Student: The target is a bacterial VWA domain-containing protein: MKKDYLHICVVLDASGSMDHLTQTTQNTFDEFLETQRKFPGKTVFDLFQFSDEVKHLIQKTDLSAVSRKLMSDYVCGGMTAMNDAICTAIDTLGEMFASMPDSERPEKVLVAILTDGEENASQYFSAADVKQKIEHQKNVYSWEFMFLAANQDSVIQGEQIGLAPKDCFDFHANMSGLGTVKEALVERCCAIRTFPDDKNQ

The starting nanobody is: QVQLQESGGGLVQAGGSLRLSCAASGSISSLVIYGWYRQAPGKEREFVAAIASNGSTRYADSVKGRFTISRDNAKNTVYLQMNSLKPEDTAVYYCAVFDVEELLKGYWGQGTQVTVSS

A model of the two together, with the target as the first chain:
Amino acid sequence: MKKDYLHICVVLDASGSMDHLTQTTQNTFDEFLETQRKFPGKTVFDLFQFSDEVKHLIQKTDLSAVSRKLMSDYVCGGMTAMNDAICTAIDTLGEMFASMPDSERPEKVLVAILTDGEENASQYFSAADVKQKIEHQKNVYSWEFMFLAANQDSVIQGEQIGLAPKDCFDFHANMSGLGTVKEALVERCCAIRTFPDDKNQ
Amino acid sequence: QVQLQESGGGLVQAGGSLRLSCAASGSISSLVIYGWYRQAPGKEREFVAAIASNGSTRYADSVKGRFTISRDNAKNTVYLQMNSLKPEDTAVYYCAVFDVEELLKGYWGQGTQVTVSS
């Protein structure tokens, strides 16, 4: 694996309930990405958004090679196909890394899931499928996961998909709450880059 | 800017306990991660434990289950509770603080000696 390579994947709710926060969410994530550009080494970003369906909006983008704002195509509407989005993101990243020589694969992977609602539209994957995939990537490949949930108990929802309470974060669906999301992401990425893996915790 | 002062080190018998403290002073950001590191003579400095502002912790495998890191944000103080101490834990222990938005910037204390006798 390549040292000092962090691969960041965001799985982002784009359902209708997120519509009033579209610009705030775009700004929050563009600001987060700007903080990540300051770190040495390689940082690559992927974004999957979900509503009725899953879209891979931002693909394998090296943050050192692109300085423009990346979130402008994020738009909201529709339902919440969260299980399909998480599984699609895991499978897509896994296939992408499997096609690389081992020396080029990311040493560290973070998958952050942000939603303001419960699953209601997935057609291909169940919560059990999500749990199996998350647990496999955590236990075999030491991928790190965050579950950030508005207007619900993130620990209860995260447990159903295989996440420990320490990886689950509540926020309010407003500008202040998205500010706390940015802080949580920045802090987690700093910890991931700076400290050894804390496997099975 | 930021100054760190460790205390609580000393000589202890194997199987015993010590509690290290690190008081931070100066201009401290609200988004910091505290860490404990240690260095035995002739060895590289190694990670021991870290605690984030949200209370999340990380531990080196060699101390997991025996050491507990905690923080008191009102006092800008971090603690390391060390239980079931072994001679292999003998080292100078350093406190560090990292600003999560400042690249590679960390502030380090001067260290406190911990000696575990058999």
């Amino acid at each position: 694996m390549k040292k000092d390579y962090l691969h960041i994947c965001v799985v982002l709710d784009a359902s209708g309930s997120m519509d009033h926060l579209t610009q705030t969410t775009q700004n929050t994530f563009d600001e987060f990405l700007e903080t990540q550009r300051k770190f040495p080494g390689k940082t690559v970003f992927d974004l999957f958004q979900f509503s009725d369906e899953v879209k891979h909006l931002i693909q394998k983008t090296d943050l050192s090679a692109v300085s423009r704002k990346l979130m402008s195509d994020y738009v909201c509407g529709g339902m919440t196909a969260m299980n399909d989005a998480i599984c699609t993101a895991i499978d897509t990243l896994g296939e992408m890394f499997a096609s690389m020589p081992d020396s080029e694969r990311p040493e560290k992977v973070l998958v952050a899931i942000l939603t303001d609602g419960e699953e209601n539209a997935s057609q291909y994957f169940s919560a059990a499928d999500v749990k199996q995939k998350i647990e496999h990537q955590k236990n075999v490949y030491s991928w790190e996961f965050m579950f950030l949930a508005a207007n619900q108990d993130s620990v209860i929802q995260g447990e159903q998909i295989g996440l420990a309470p320490k990886d689950c974060f509540d926020f309010h669906a407003n500008m202040s709450g998205l500010g706390t999301v940015k802080e949580a992401l920045v802090e987690r990425c700093c910890a991931i880059r700076t400290f050894p893996d804390d496997k099975n915790q | 800017q930021v100054q760190l002062q460790e205390s609580g080190g000393g000589l202890v018998q194997a199987g015993g306990s010590l509690r290290l403290s690190c008081a931070a002073s100066g201009s401290i950001s609200s988004l910091v991660i505290y860490g404990w590191y240690r260095q035995a003579p002739g060895k590289e400095r190694e990670f021991v434990a870290a605690i984030a502002s949200n209370g999340s912790t990380r531990y080196a495998d060699s101390v997991k289950g025996r050491f507990t890191i905690s923080r008191d944000n009102a006092k800008n103080t971090v603690y390391l509770q060390m239980n079931s101490l072994k001679p292999e834990d003998t080292a100078v222990y350093y406190c560090a603080v990292f600003d999560v938005e400042e690249l590679l910037k960390g502030y380090w204390g001067q260290g406190t000696q911990v000696t575990v006798s058999s």

All structures and binding effects here are predicted by computation rather than measured in a laboratory.

The first mutant, numbering sequentially along each chain, is A52V+T57R+Y59W. In the binder's CDR2, A52 grazes target E187, while T57 and Y59 graze target D198. Do these edits make the binder stickier?

Tutor: No, it is predicted to be far less sticky. No reliable pose emerges, so contacts cannot explain the loss. All three side chains grow, which may crowd the interface, but no single edit can be blamed.

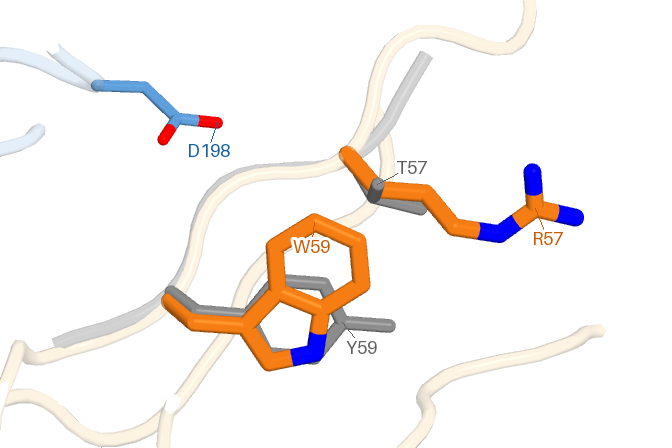
Binder edits Y59W and T57R, overlaid on the parent's pose near target D198, with old side chains gray, new ones orange and target residues blue. Dashes in these pictures mark polar contacts in a single prediction; the text counts only contacts that most of the models share.

Student: Binder L104, in CDR3, has no consistent target contact. How would you classify L104V: affinity-enhancing, affinity-reducing or neutral?

Tutor: Neutral, by prediction. Valine finds no lasting contact either, which probably explains the indifference. The starting design remains the parent sequence.

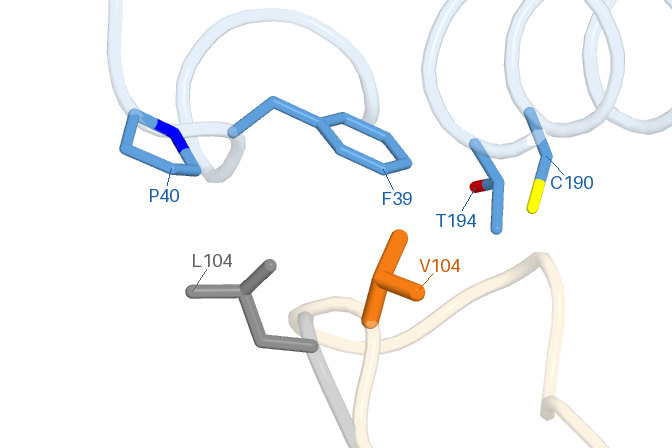
Binder edit L104V with target F39, P40, C190 and T194.

Student: Binder L31 in CDR1 rests against target E183, N54 in CDR2 brushes target F169 and E187, and F98 in CDR3 meets target F195. In the model, does L31F+N54M+F98I tighten or loosen the complex?

Tutor: It loosens the modelled complex greatly. The binder has no convincing placement, and the effects of the three edits cannot be separated.

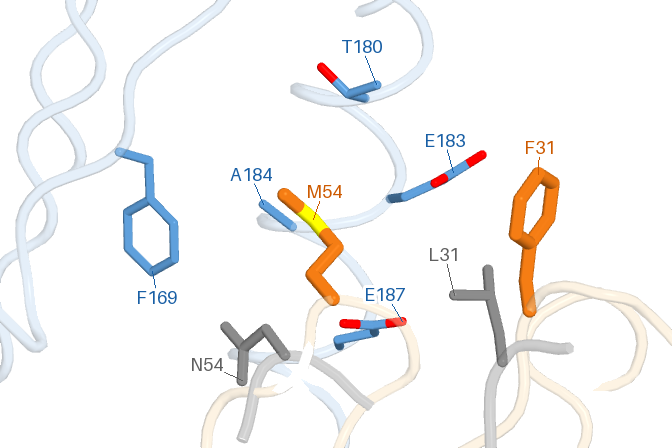
Binder edits L31F and N54M with target F169, T180, E183, A184 and E187.

Student: L104G removes that CDR3 leucine side chain, which has no steady partner. Does it improve binding, or is it a liability?

Tutor: Neither; it's predicted to be neutral, and is not kept. Glycine holds no contact itself. Binder F98 picks up target T194 while binder L103 lets go of target K38, changes that may offset each other.

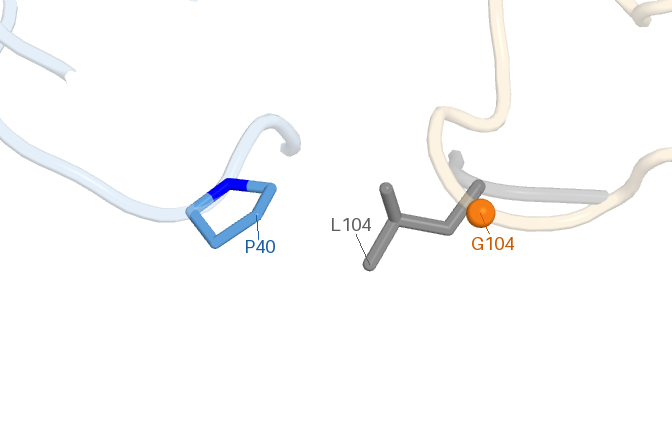
Binder edit L104G with target P40.

Student: Binder V100, in CDR3, sits against V186, E187 and C190 on a target helix. Does V100I make the binder stickier?

Tutor: No, far less sticky in the prediction, with no dependable pose. Isoleucine adds only one carbon, so valine may already fill the space against this helix.

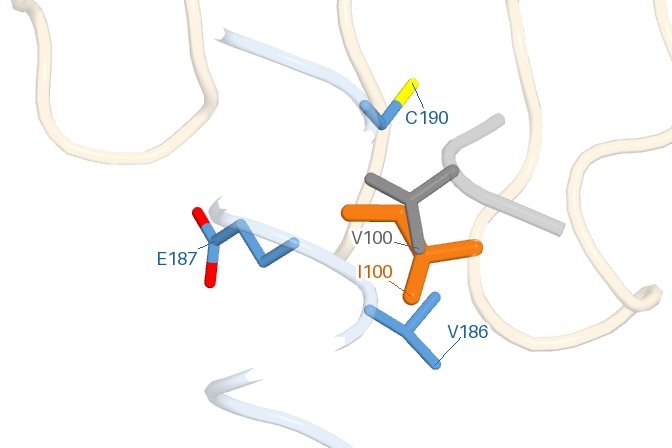
Binder edit V100I with target V186, E187 and C190.

Student: Binder I33, in CDR1, touches target C190, A191 and F195. In CDR3, L103 lies against target K38, and L104 has no regular partner. Is I33T+L103V+L104F affinity-enhancing, affinity-reducing or neutral?

Tutor: Strongly affinity-reducing, as computed, and no pose can be trusted. A smaller, polar threonine may suit that nonpolar patch poorly, though either CDR3 edit could also be responsible.

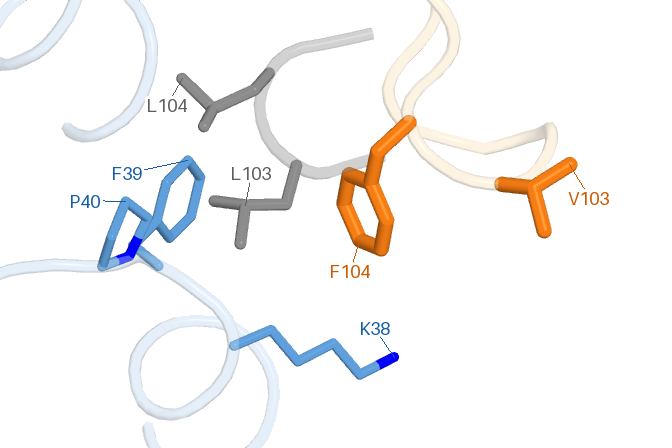
Binder edits L104F and L103V, overlaid on the parent's pose, with target K38, F39 and P40.

Student: Back in CDR2, binder A52 only just reaches target E187. Does A52L tighten or loosen the modelled complex?

Tutor: It tightens the modelled complex greatly, and this mutant becomes the parent sequence. Leucine settles against target E187 and A191, although binder I33 loses target C190 and A191. The longer side chain plausibly fills a gap, covering the alanine and the glutamate's hydrocarbon stem.

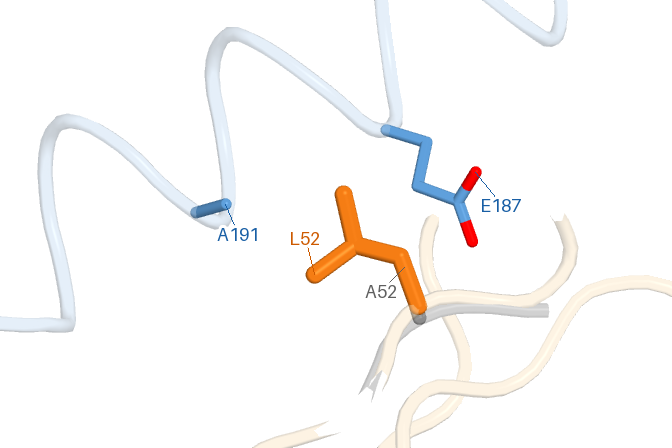
Binder edit A52L with target E187 and A191.

Student: In the same loop, binder T57 skims target D198. Does T57A improve binding, or is it a liability?

Tutor: It improves predicted binding, so T57A joins A52L in the parent sequence. Alanine also just skims D198, and the contacts do not explain the gain.

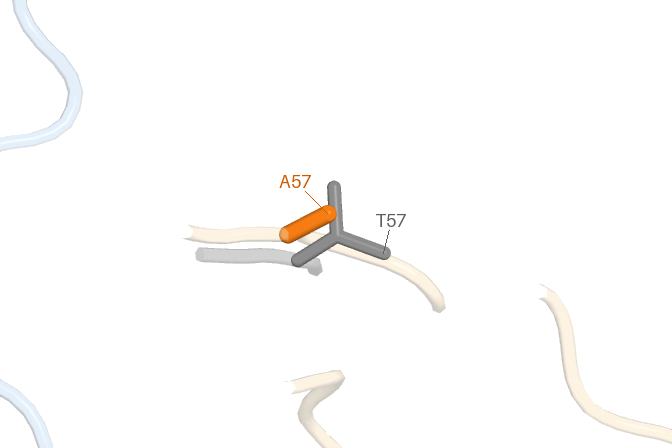
Binder edit T57A, with no target residue near enough to be drawn.

Student: Binder F98 leans on target F195. Does F98V make the binder stickier?

Tutor: No, it is expected to be much less sticky. Valine still touches F195. Binder I33 regains target C190 and A191, and binder Y37 hydrogen-bonds to the backbone of target T194. However, contacts present in this parent disappear: binder R58's hydrogen bond to the backbone of target P196, and binder L104's packing against target C190 and T194. Removing the ring may shift how the binder sits.

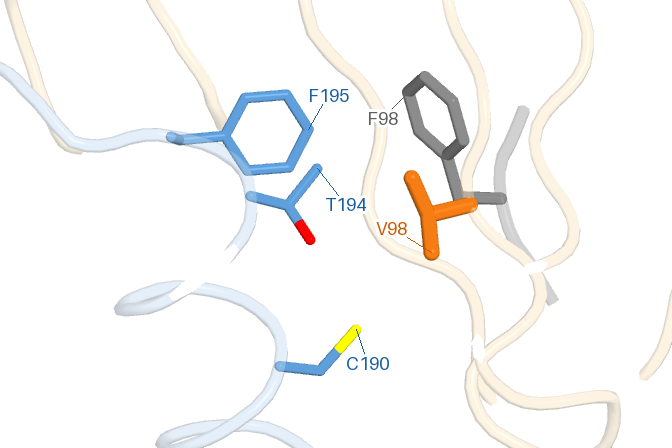
Binder edit F98V with target C190, T194 and F195.

Student: Binder Y59 now brushes target P196 and Q201, E101 in CDR3 sits near the like-charged target E183, and L104 contacts target C190 and T194. How would you classify the effect of Y59D+E101D+L104V on affinity?

Tutor: Affinity-reducing, in the model. Neither aspartate holds a target contact, and V104 meets target F39 instead. Binder I33 gains target C190 and A191, and binder V100 gains C190, but binder R58 loses its bond to target P196. The lost contacts may outweigh any relief of charge repulsion, though the edits are not separated here.

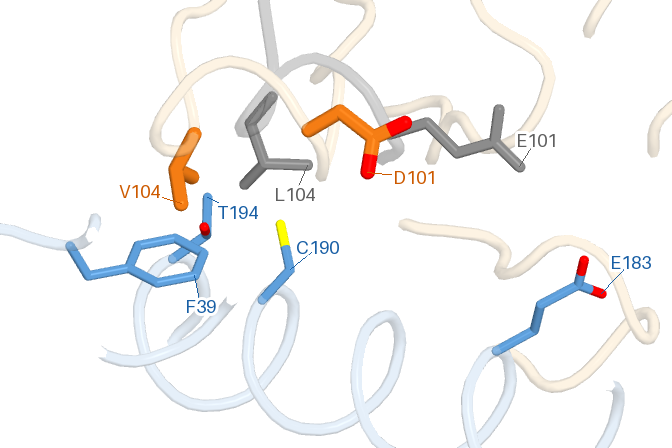
Binder edits L104V and E101D with target F39, E183, C190 and T194.

Student: Binder N54 hydrogen-bonds to the backbone of target K166, F98 meets target F195, and L104 touches target C190 and T194. Does N54F+F98V+L104G tighten or loosen the complex?

Tutor: It tightens the predicted complex, and all three edits enter the parent sequence. F54 lies across target F169, T180, E183, A184 and E187, and its backbone hydrogen-bonds to E187. V98 touches target T194 and F195, while G104 hardly reaches target F39 and C190.

Elsewhere, binder I33, L52 and S56 gain target A191, R188 and K166, respectively. Binder R58 loses target A191 and its bond to P196, and binder E101 is no longer close to target E183. The new ring's broad packing is a plausible source of the gain, especially as F98V alone is unfavorable, but the result belongs to the combination.

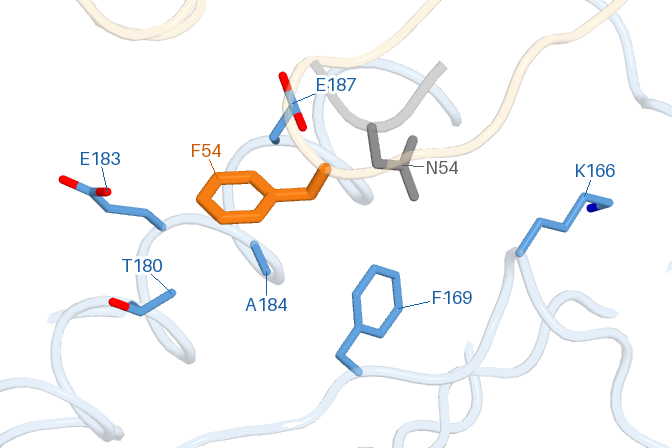
Binder edit N54F with target K166, F169, T180, E183, A184 and E187.

Student: Binder R58, in CDR2, forms a salt bridge with target E144 and lies along target F195 and D198, but is also near the positive target R188. Does R58N improve binding, or is it a liability?

Tutor: It's a predicted liability. Asparagine merely grazes target K166, and binder L31 loses target E183. Arginine's reach and salt bridge seem worth more than any repulsion from R188 costs.

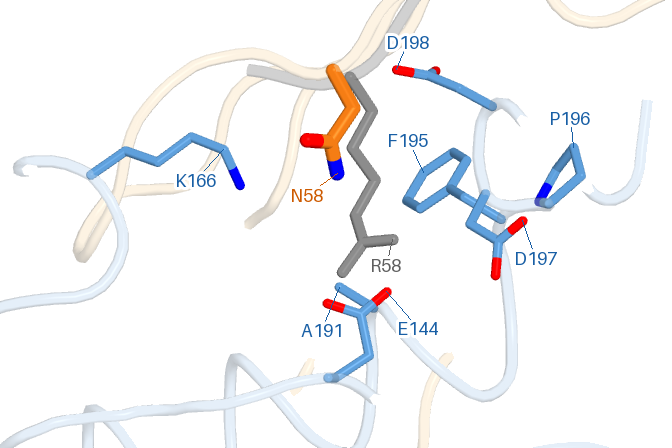
Binder edit R58N with target residues including E144, K166, F195 and D198.

Student: Binder A50, in CDR2, touches target F195, V98 touches target T194 and F195, and V100 touches target V186, E187 and C190. Does A50L+V98L+V100Y make the binder stickier?

Tutor: No, the model makes it far less sticky and finds no credible pose. Enlarging three residues that already meet the target probably overfills the interface. That fits the V100I result, without singling out the tyrosine.

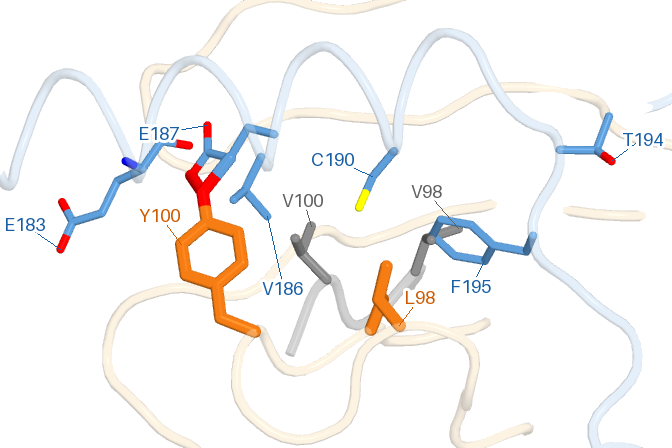
Binder edits V100Y and V98L with target E183, V186, E187, C190, T194 and F195.

Student: Binder F54 covers target F169, T180, E183, A184 and E187, with a backbone hydrogen bond to E187. Is F54K affinity-enhancing, affinity-reducing or neutral?

Tutor: Affinity-reducing, by prediction. Lysine keeps no stable contact despite the nearby glutamates. Binder S56 loses target K166, and binder R58 loses target D198. Binder I33 gains target C190, and binder Y37 and R58 hydrogen-bond to the target backbone at T194 and F195, apparently without compensating. This single edit suggests that the patch rewards a ring's packing more than a complementary charge.

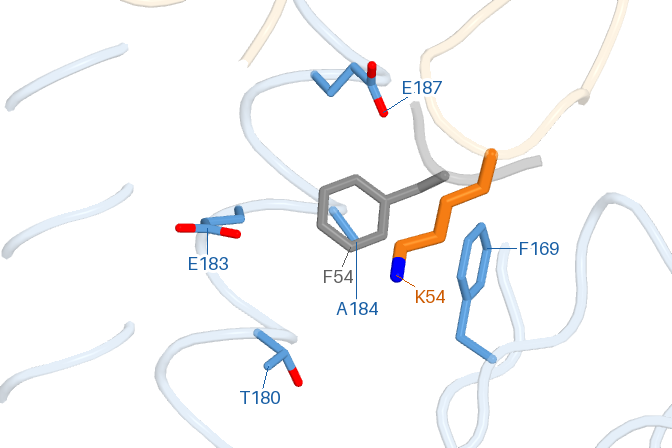
Binder edit F54K with target F169, T180, E183, A184 and E187.

Student: Binder V98 rests on target T194 and F195. In the model, does V98I tighten or loosen the complex?

Tutor: Neither; the modelled complex is about as tight as before, so valine stays. Isoleucine touches the same two residues, suggesting that the extra carbon fits but adds little.

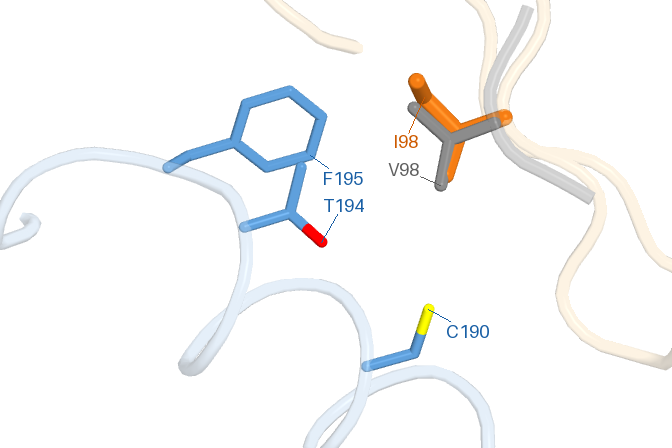
Binder edit V98I with target C190, T194 and F195.

Student: Which design is best overall?

Tutor: The one carrying A52L+N54F+T57A+F98V+L104G, predicted to bind far better than the start, with a confidently modelled interface: QVQLQESGGGLVQAGGSLRLSCAASGSISSLVIYGWYRQAPGKEREFVAAILSFGSARYADSVKGRFTISRDNAKNTVYLQMNSLKPEDTAVYYCAVVDVEELGKGYWGQGTQVTVSS

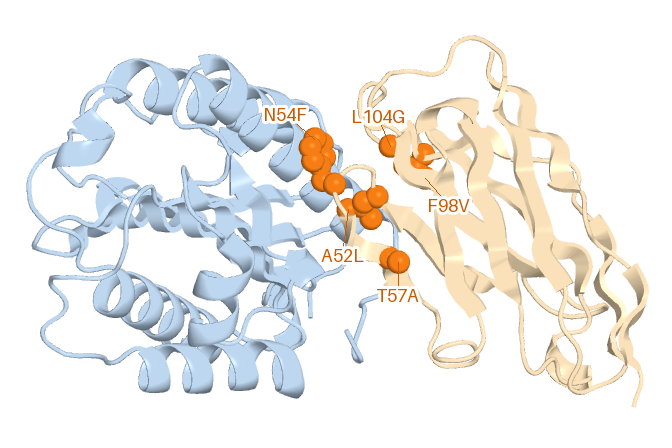
The whole final complex, with the target pale blue, the binder pale orange and side chains that differ from the start as orange spheres.

Student: What does this target want from a binder?

Tutor: The predictions favor hydrophobic cover along the target's helical surface from T180 to A191, supplied by leucine at binder position 52, an aromatic ring at 54 and a compact valine at 100, with L31 and I33 alongside. Target F195, in the following loop, is surrounded by binder I33, Y37, F47, A50, R58 and V98. Position 98 depends on context: valine and isoleucine both serve in the final design, but trading phenylalanine for valine is costly without the accompanying edits at 54 and 104.

For polar contacts, the favored design keeps a long, positive arginine at 58 to pair with target E144, a salt bridge from framework K64 to target D198, and hydrogen bonds from binder S53 and the F54 backbone to target E187.

The predictions argue against lysine at 54, asparagine at 58 and extra bulk at 100. They also disfavor enlarging 50, 98 and 100 together, where side chains already meet the target.